# Reshaping a minibinder for a BrnT family toxin

The target is a bacterial BrnT family toxin: MYNEHLNGLQFAWDESKECANRLKHGVSFSEAAAAFNDPHARRFFDSYHSEDEDRFILLGMSSRPRLLVVCHCYREEGRIIRIISARKADAEETQAYHLQRHDA

The starting design is an 85-residue minibinder: MKRVIAFAQRVGNEIEVIQPVGNGRIAMVTLDAETGEVLEIQASRRRPLSEEEKERVADFARRNFFGLIPKNFPRLRQYVVEEDQ

Backbone model:
Amino acid sequence: MYNEHLNGLQFAWDESKECANRLKHGVSFSEAAAAFNDPHARRFFDSYHSEDEDRFILLGMSSRPRLLVVCHCYREEGRIIRIISARKADAEETQAYHLQRHDA
Amino acid sequence: MKRVIAFAQRVGNEIEVIQPVGNGRIAMVTLDAETGEVLEIQASRRRPLSEEEKERVADFARRNFFGLIPKNFPRLRQYVVEEDQ
């Protein structure tokens, strides 16, 4: 299990899952962690993967920059953000990122 | 006295609060940053919040974050919040 502290937040991930994610999506989990520093990030529950733990989606701009979709969960009573997967946002997700939140 | 670890971020005119609920569940509460109105509560569909739990997370978010996150620091931060038993 890899651990990284960035911008006052603590992250963890499985190194083999990070390697597989880089091969499949071209996104490192270090870049994904940086997206949590996006002041305009969006967050949702990820009910698609709801078997054993609550999962969340961060839609956030990385330091590259590029907009990412980062699947994650919270561990150790919320102390640690566990990154599960990361990929580039598609056109629909990019559009959702730019929409006004609760004010049309 | 109980310590609760939460995350919060001001995004535009909203405050998003991520907090534990109990039994390993997490809730996300969205407040209007100007009024403190609860705009949304998100939680797991498999283990949904009771009405009592919804009230508790809403109260927690309003008490600890409404009026306390400035516009000029809009990044996600971790907060350690002390809570009465």

The site spans target strands and their neighboring loops and helices. The target offers nonpolar surface at L9, F45, F56, Y74 and I81, positive charge at R43, R79 and R101, and an acidic loop from E51 to D54.

All structures and binding outcomes here are computed predictions, with no experimental measurements behind them. Each variant is built on and compared with the best design so far, called the template.

## I18L

Should I18L be a priority when choosing binders to make?

Prediction: Not particularly; modelled binding is about the same.

On binder strand 2, leucine keeps isoleucine's contact with target Y74 and adds target R43. Contacts elsewhere come and go, and the template keeps I18.

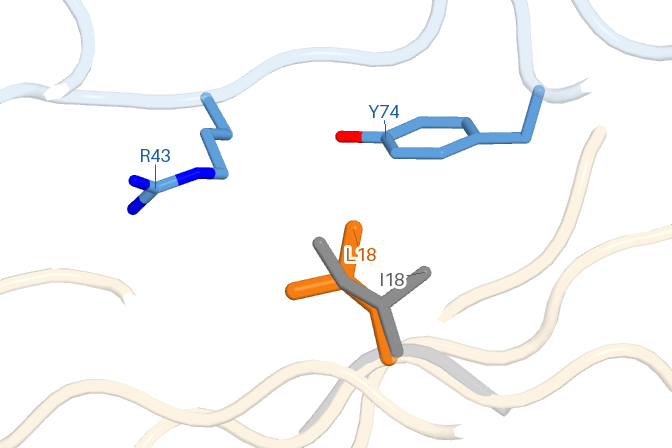
I18L beside target R43 and Y74, with the old side chain gray, the new one orange and target residues blue. Only one of the repeated predictions is pictured each time, with dashes for its possible hydrogen bonds; the text goes by what most predictions agree on, which may be fewer bonds.

## F7T/R77W

Does binding go down after F7T/R77W?

Prediction: Yes, predicted binding goes down.

F7, on binder strand 1, rests against target L9, Y74, G78 and I81. Threonine trades this patch for a hydrogen bond to target R43, and the binder shifts. On strand 5, W77 loses arginine's faint contact with target L9. Lost aromatic packing is a plausible cause, but neither substitution is tested alone. Both are dropped.

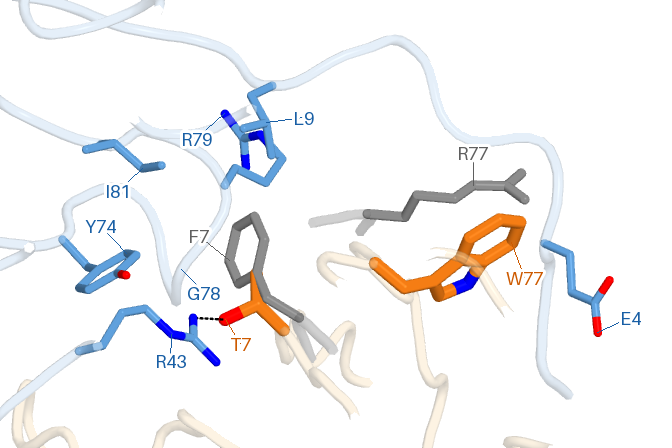
F7T/R77W with target E4, L9, R43, Y74, G78, R79 and I81.

## Q78R

What is Q78R likely to do to binding?

Prediction: It is expected to diminish it greatly.

Q78, on binder strand 5, hydrogen-bonds to the backbone of target R79. Arginine loses that bond and brings a positive charge close to R79, so repulsion probably contributes. Q78 stays.

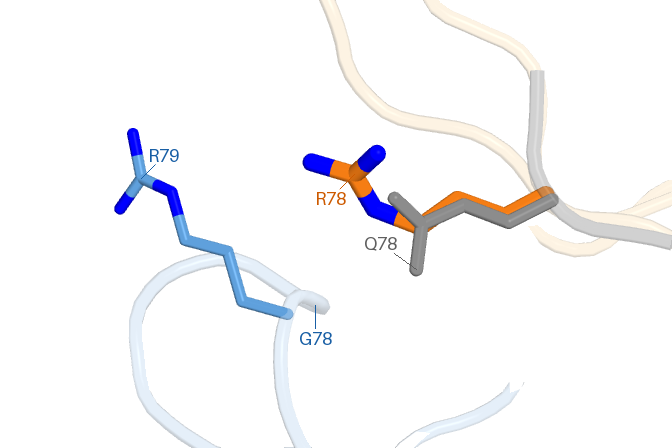
Q78R with target G78 and R79.

## Q9Y

How does Q9Y affect recognition of the target?

Prediction: Modelled recognition suffers badly.

Q9, on binder strand 1, hydrogen-bonds to target R43 and the backbone of target D38. Tyrosine may be too bulky for this polar spot, but the variant cannot be placed reliably on the target, so its contacts are unknown. Q9 stays.

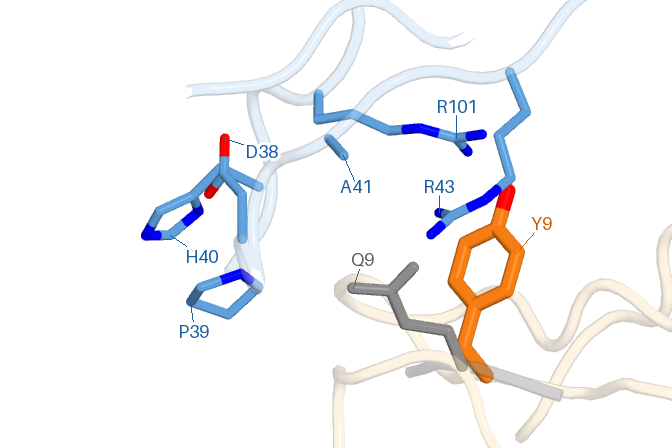
Q9Y with target D38, P39, H40, A41, R43 and R101.

## F60L

Is F60L worth prioritizing?

Prediction: No, computed binding falls.

Neither side chain makes lasting contact with the target from binder helix 1. Elsewhere, binder V11 and E14 lose packing against target R101, and E14 loses its hydrogen bond to target H102. The effect may be indirect, as contacts at position 60 cannot explain it. F60 stays.

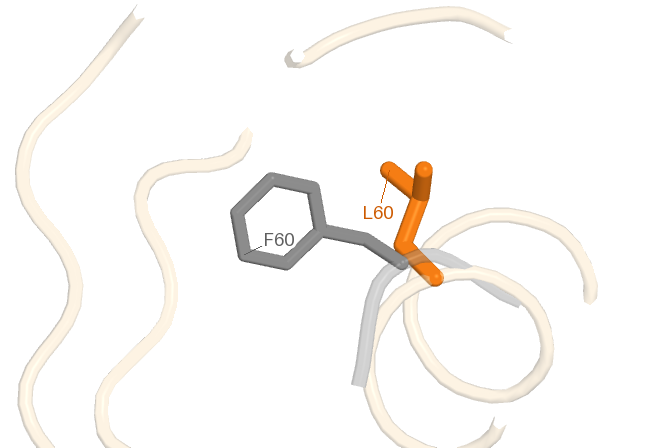
F60L, with no target residue near enough to draw.

## V11D

Does V11D lower binding?

Prediction: Yes, predicted binding drops.

V11, on binder strand 1, lies against target H40 and R101. Aspartate adds a hydrogen bond to H40 and a salt bridge to R101, but binder E16 loses its own bridge to R101. The acids may compete for the arginine, leaving little to repay the cost of stripping water from aspartate. V11 stays.

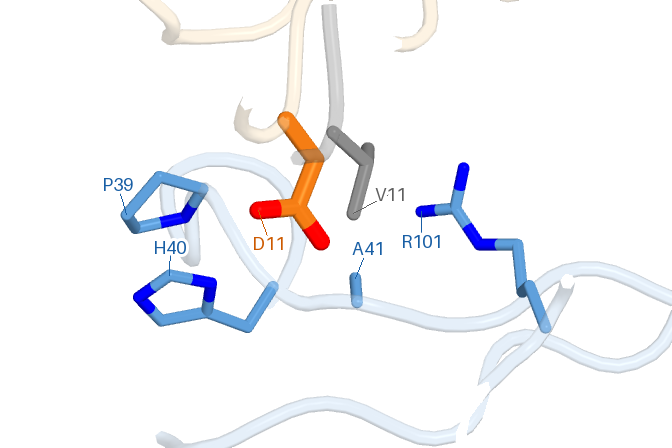
V11D with target P39, H40, A41 and R101.

## N23D/I26H

What should we expect from N23D/I26H?

Prediction: The pair is expected to enhance binding.

On binder strand 3, histidine keeps isoleucine's backbone hydrogen bond to target D54 and its contact with target F56, and also reaches target F45 and Y74. In the preceding binder loop, D23 grazes target D52, where N23 had no lasting contact, and G24 gains a backbone-to-backbone bond with D54.

A flat ring plausibly suits this aromatic patch, though the credit cannot be assigned to either substitution. Both enter the template.

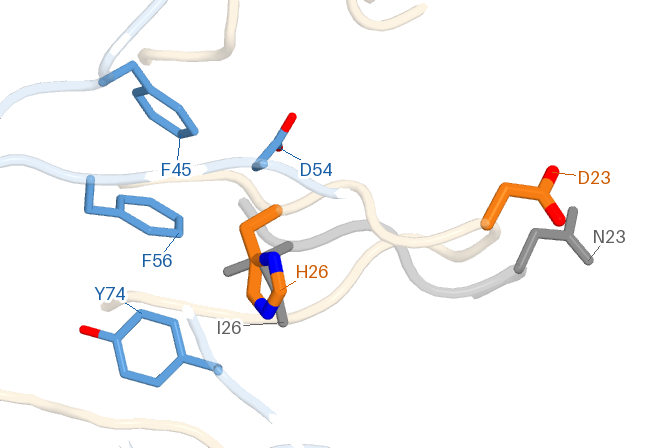
N23D/I26H with target F45, D54, F56 and Y74.

## F7Y

What does F7Y mean for recognition?

Prediction: Modelled recognition improves.

Tyrosine preserves the ring's packing against target L9, Y74, G78 and I81 and adds hydrogen bonds to the target backbone at G78 and R79. Its hydroxyl appears to supply a polar anchor without sacrificing nonpolar contact. Y7 joins the template.

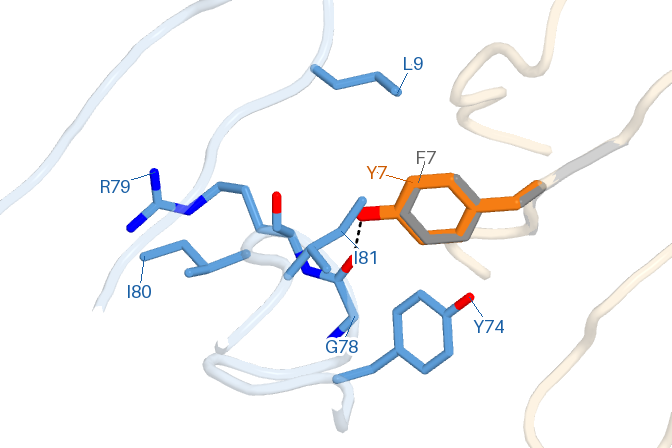
F7Y with target L9, Y74, G78, R79, I80 and I81.

## R45S

Should R45S be high on the list to make?

Prediction: No, predicted binding falls.

In this binder loop, arginine only brushes target S47, and serine only brushes target F45. Binder Q42 and S44 gain contacts, but G24 loses its bond to target D54 and H26 leaves target F45. Those indirect losses may outweigh the gains. R45 stays.

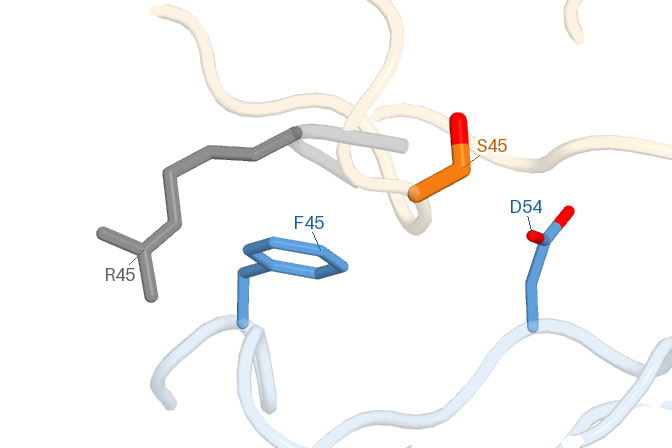
R45S with target F45 and D54, the old binder overlaid on the new pose.

## Y7I

Is binding weaker after Y7I?

Prediction: Yes, computed binding is far weaker.

Isoleucine still meets target Y74 and G78, but gives up target L9 and I81 along with tyrosine's hydrogen bonds. A short, branched side chain seems unable to span the patch. Y7 stays.

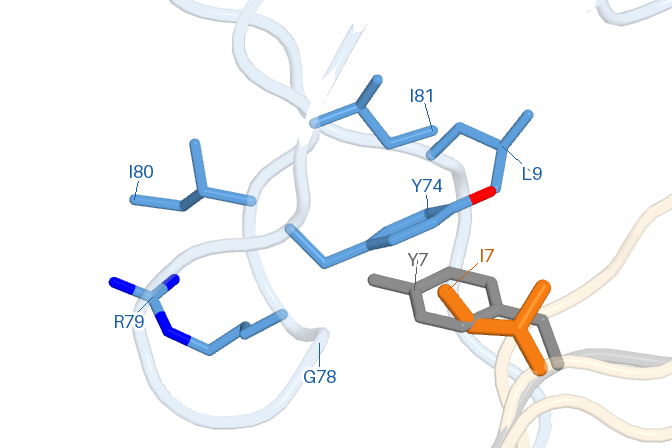
Y7I with target L9, Y74, G78, R79, I80 and I81.

## P74F

What is P74F likely to do?

Prediction: Little or nothing to modelled binding.

Proline and phenylalanine both lean on target P39 from this binder loop. The larger ring finds no additional partner, which may explain the tie. The template keeps P74.

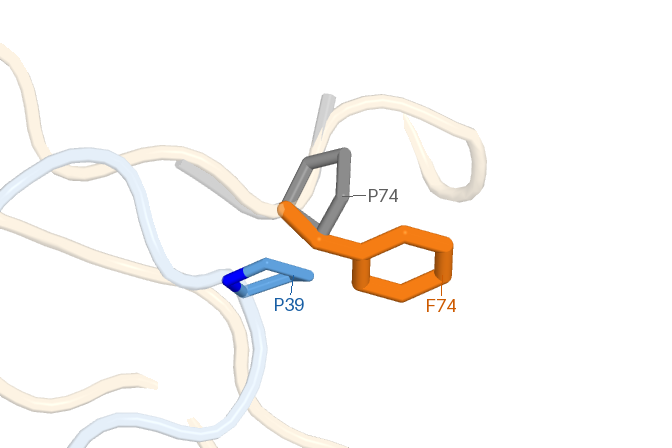
P74F with target P39.

## Q9E/D23A

How does recognition respond to Q9E/D23A?

Prediction: Modelled recognition suffers severely.

Binder Q9 hydrogen-bonds to target R43 and the backbone of target D38 and P39. Glutamate forms a salt bridge with R43 but loses the backbone bonds, and binder E16 loses its bridge to R43. Binder A23, like D23, only skims target D52.

Glutamate lacks glutamine's hydrogen-bond donor, a plausible explanation, although D23A may contribute. Neither is kept.

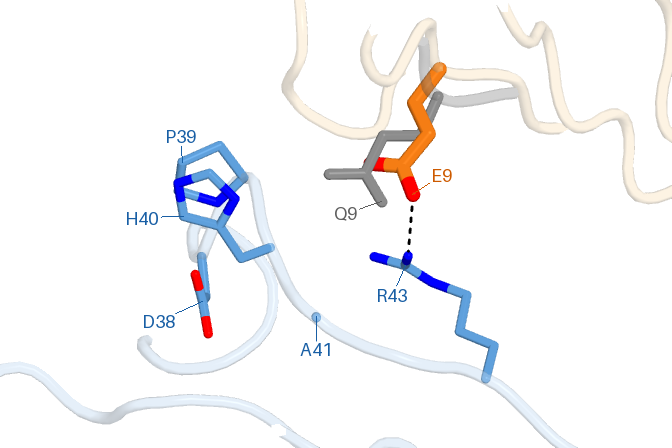
Q9E with target D38, P39, H40, A41 and R43.

## M28Q

Does M28Q deserve priority?

Prediction: No, expected binding falls.

M28, on binder strand 3, lies across target R43, F44 and F45. Glutamine makes only glancing contact with R43 and F45, and binder E14 and T30 lose contacts with target H102. A polar amide probably suits this surface less well than methionine's flexible, nonpolar chain. M28 stays.

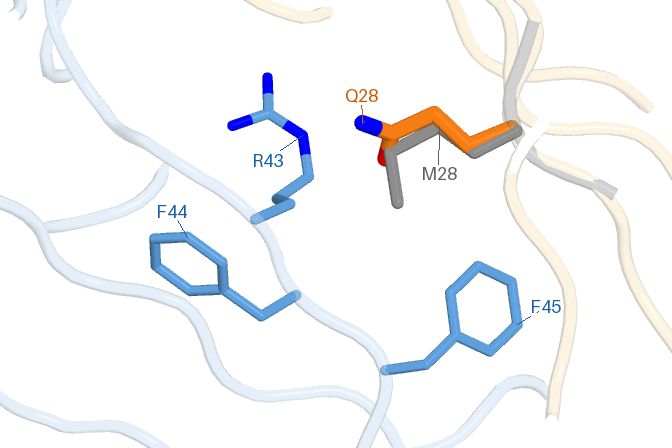
M28Q with target R43, F44 and F45.

## Q42H

Does binding decline with Q42H?

Prediction: No, predicted binding stays about level.

Both side chains sit against target F45 from binder strand 4. New contacts from binder H26 and R47 to the target's acidic loop bring no clear advantage, so the template keeps Q42.

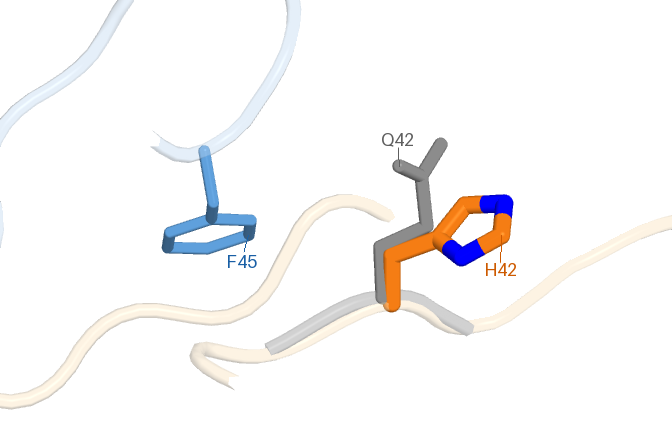
Q42H with target F45.

## R75Y

What is the likely effect of R75Y?

Prediction: It is expected to enhance binding.

R75, in a binder loop, touches and hydrogen-bonds to target N37. Tyrosine gives up those bonds but covers both N37 and target P39. Binder R77 gains contacts with target N7, and binder Q9 settles against target R43 as binder L76 leaves it. The ring's broader packing and these adjustments may together explain the gain. Y75 joins the template.

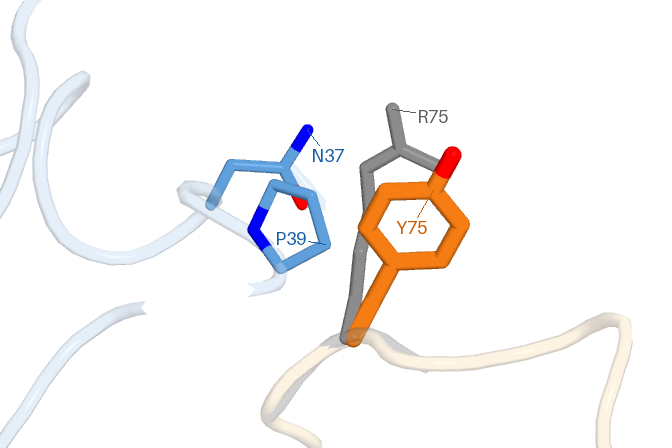
R75Y with target N37 and P39.

## R77Y

How does R77Y bear on recognition?

Prediction: Modelled recognition suffers.

R77, on binder strand 5, now rests on target N7 and hydrogen-bonds to its backbone and to target N37. Tyrosine retains only the packing, and binder H26 loses contact with target Y74. Arginine's reach and hydrogen-bond donors seem useful here, and R77 stays.

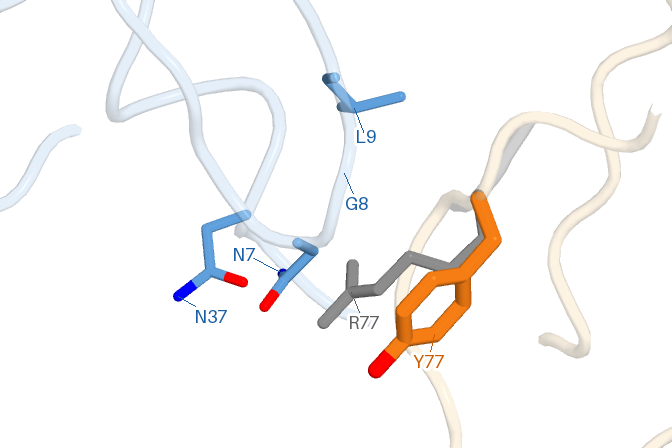
R77Y with target N7, G8, L9 and N37.

## Q9A

Should Q9A be prioritized?

Prediction: No, computed binding falls.

Alanine scarcely reaches target R43, and its methyl group cannot replace glutamine's hydrogen bonds to R43 or the target backbone at D38 and P39. With no added bulk or charge to blame, the result suggests that those bonds matter in themselves. Q9 stays.

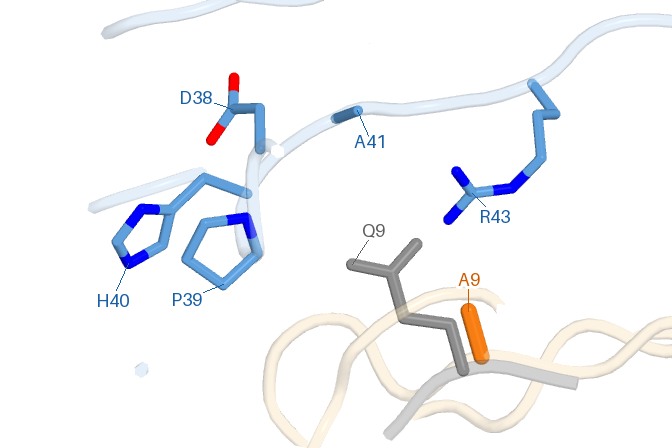
Q9A with target D38, P39, H40, A41 and R43.

## Y7L

Does Y7L reduce binding?

Prediction: Yes, predicted binding goes down.

Leucine keeps target Y74 but loses target L9, G78 and I81, including the hydrogen bond to the G78 backbone. As with isoleucine, hydrophobicity alone seems a poor substitute for tyrosine's shape and hydroxyl. Y7 stays.

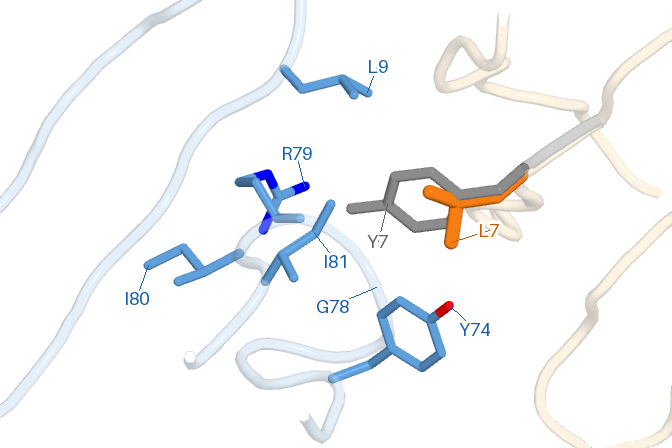
Y7L with target L9, Y74, G78, R79, I80 and I81.

## The final design: F7Y/N23D/I26H/R75Y

The best design carries F7Y/N23D/I26H/R75Y. It is predicted to bind far better than the starting design, and its interface is modelled with confidence.

Final sequence: MKRVIAYAQRVGNEIEVIQPVGDGRHAMVTLDAETGEVLEIQASRRRPLSEEEKERVADFARRNFFGLIPKNFPYLRQYVVEEDQ

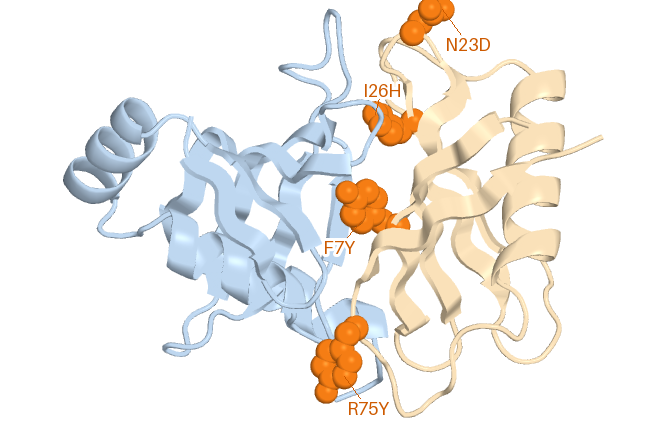
The final complex, with the target pale blue, the binder pale orange and the side chains changed by F7Y/N23D/I26H/R75Y as orange spheres.

## What this target wants from a binder

The predictions favor two anchors on binder strand 1. Position 7 does best with tyrosine, whose ring covers target L9, Y74, G78 and I81 while its hydroxyl reaches the target backbone. Position 9 does best with glutamine, a neutral amide that links target R43 to the backbone at D38 and P39.

Over target F45 and F56, they favor nonpolar methionine at binder position 28 and histidine at 26, the latter introduced only together with D23. Around target N7, N37 and P39, they favor a tyrosine ring at binder position 75 and a hydrogen-bonding arginine at 77. Neutral glutamine at binder position 78 suits the backbone of target R79. Binder positions 18, 42 and 74 tolerate the replacements tried.

The predictions argue against smaller, nonaromatic side chains at binder position 7, losing the amide at 9, a polar amide at 28 and positive charge at 78. They also counsel caution with new acids at 9 or 11, whose salt bridges come with the loss of one from binder E16. Even binder R45 and F60, which make little or no contact with the target, are worth keeping, since the substitutions tried there weaken predicted binding.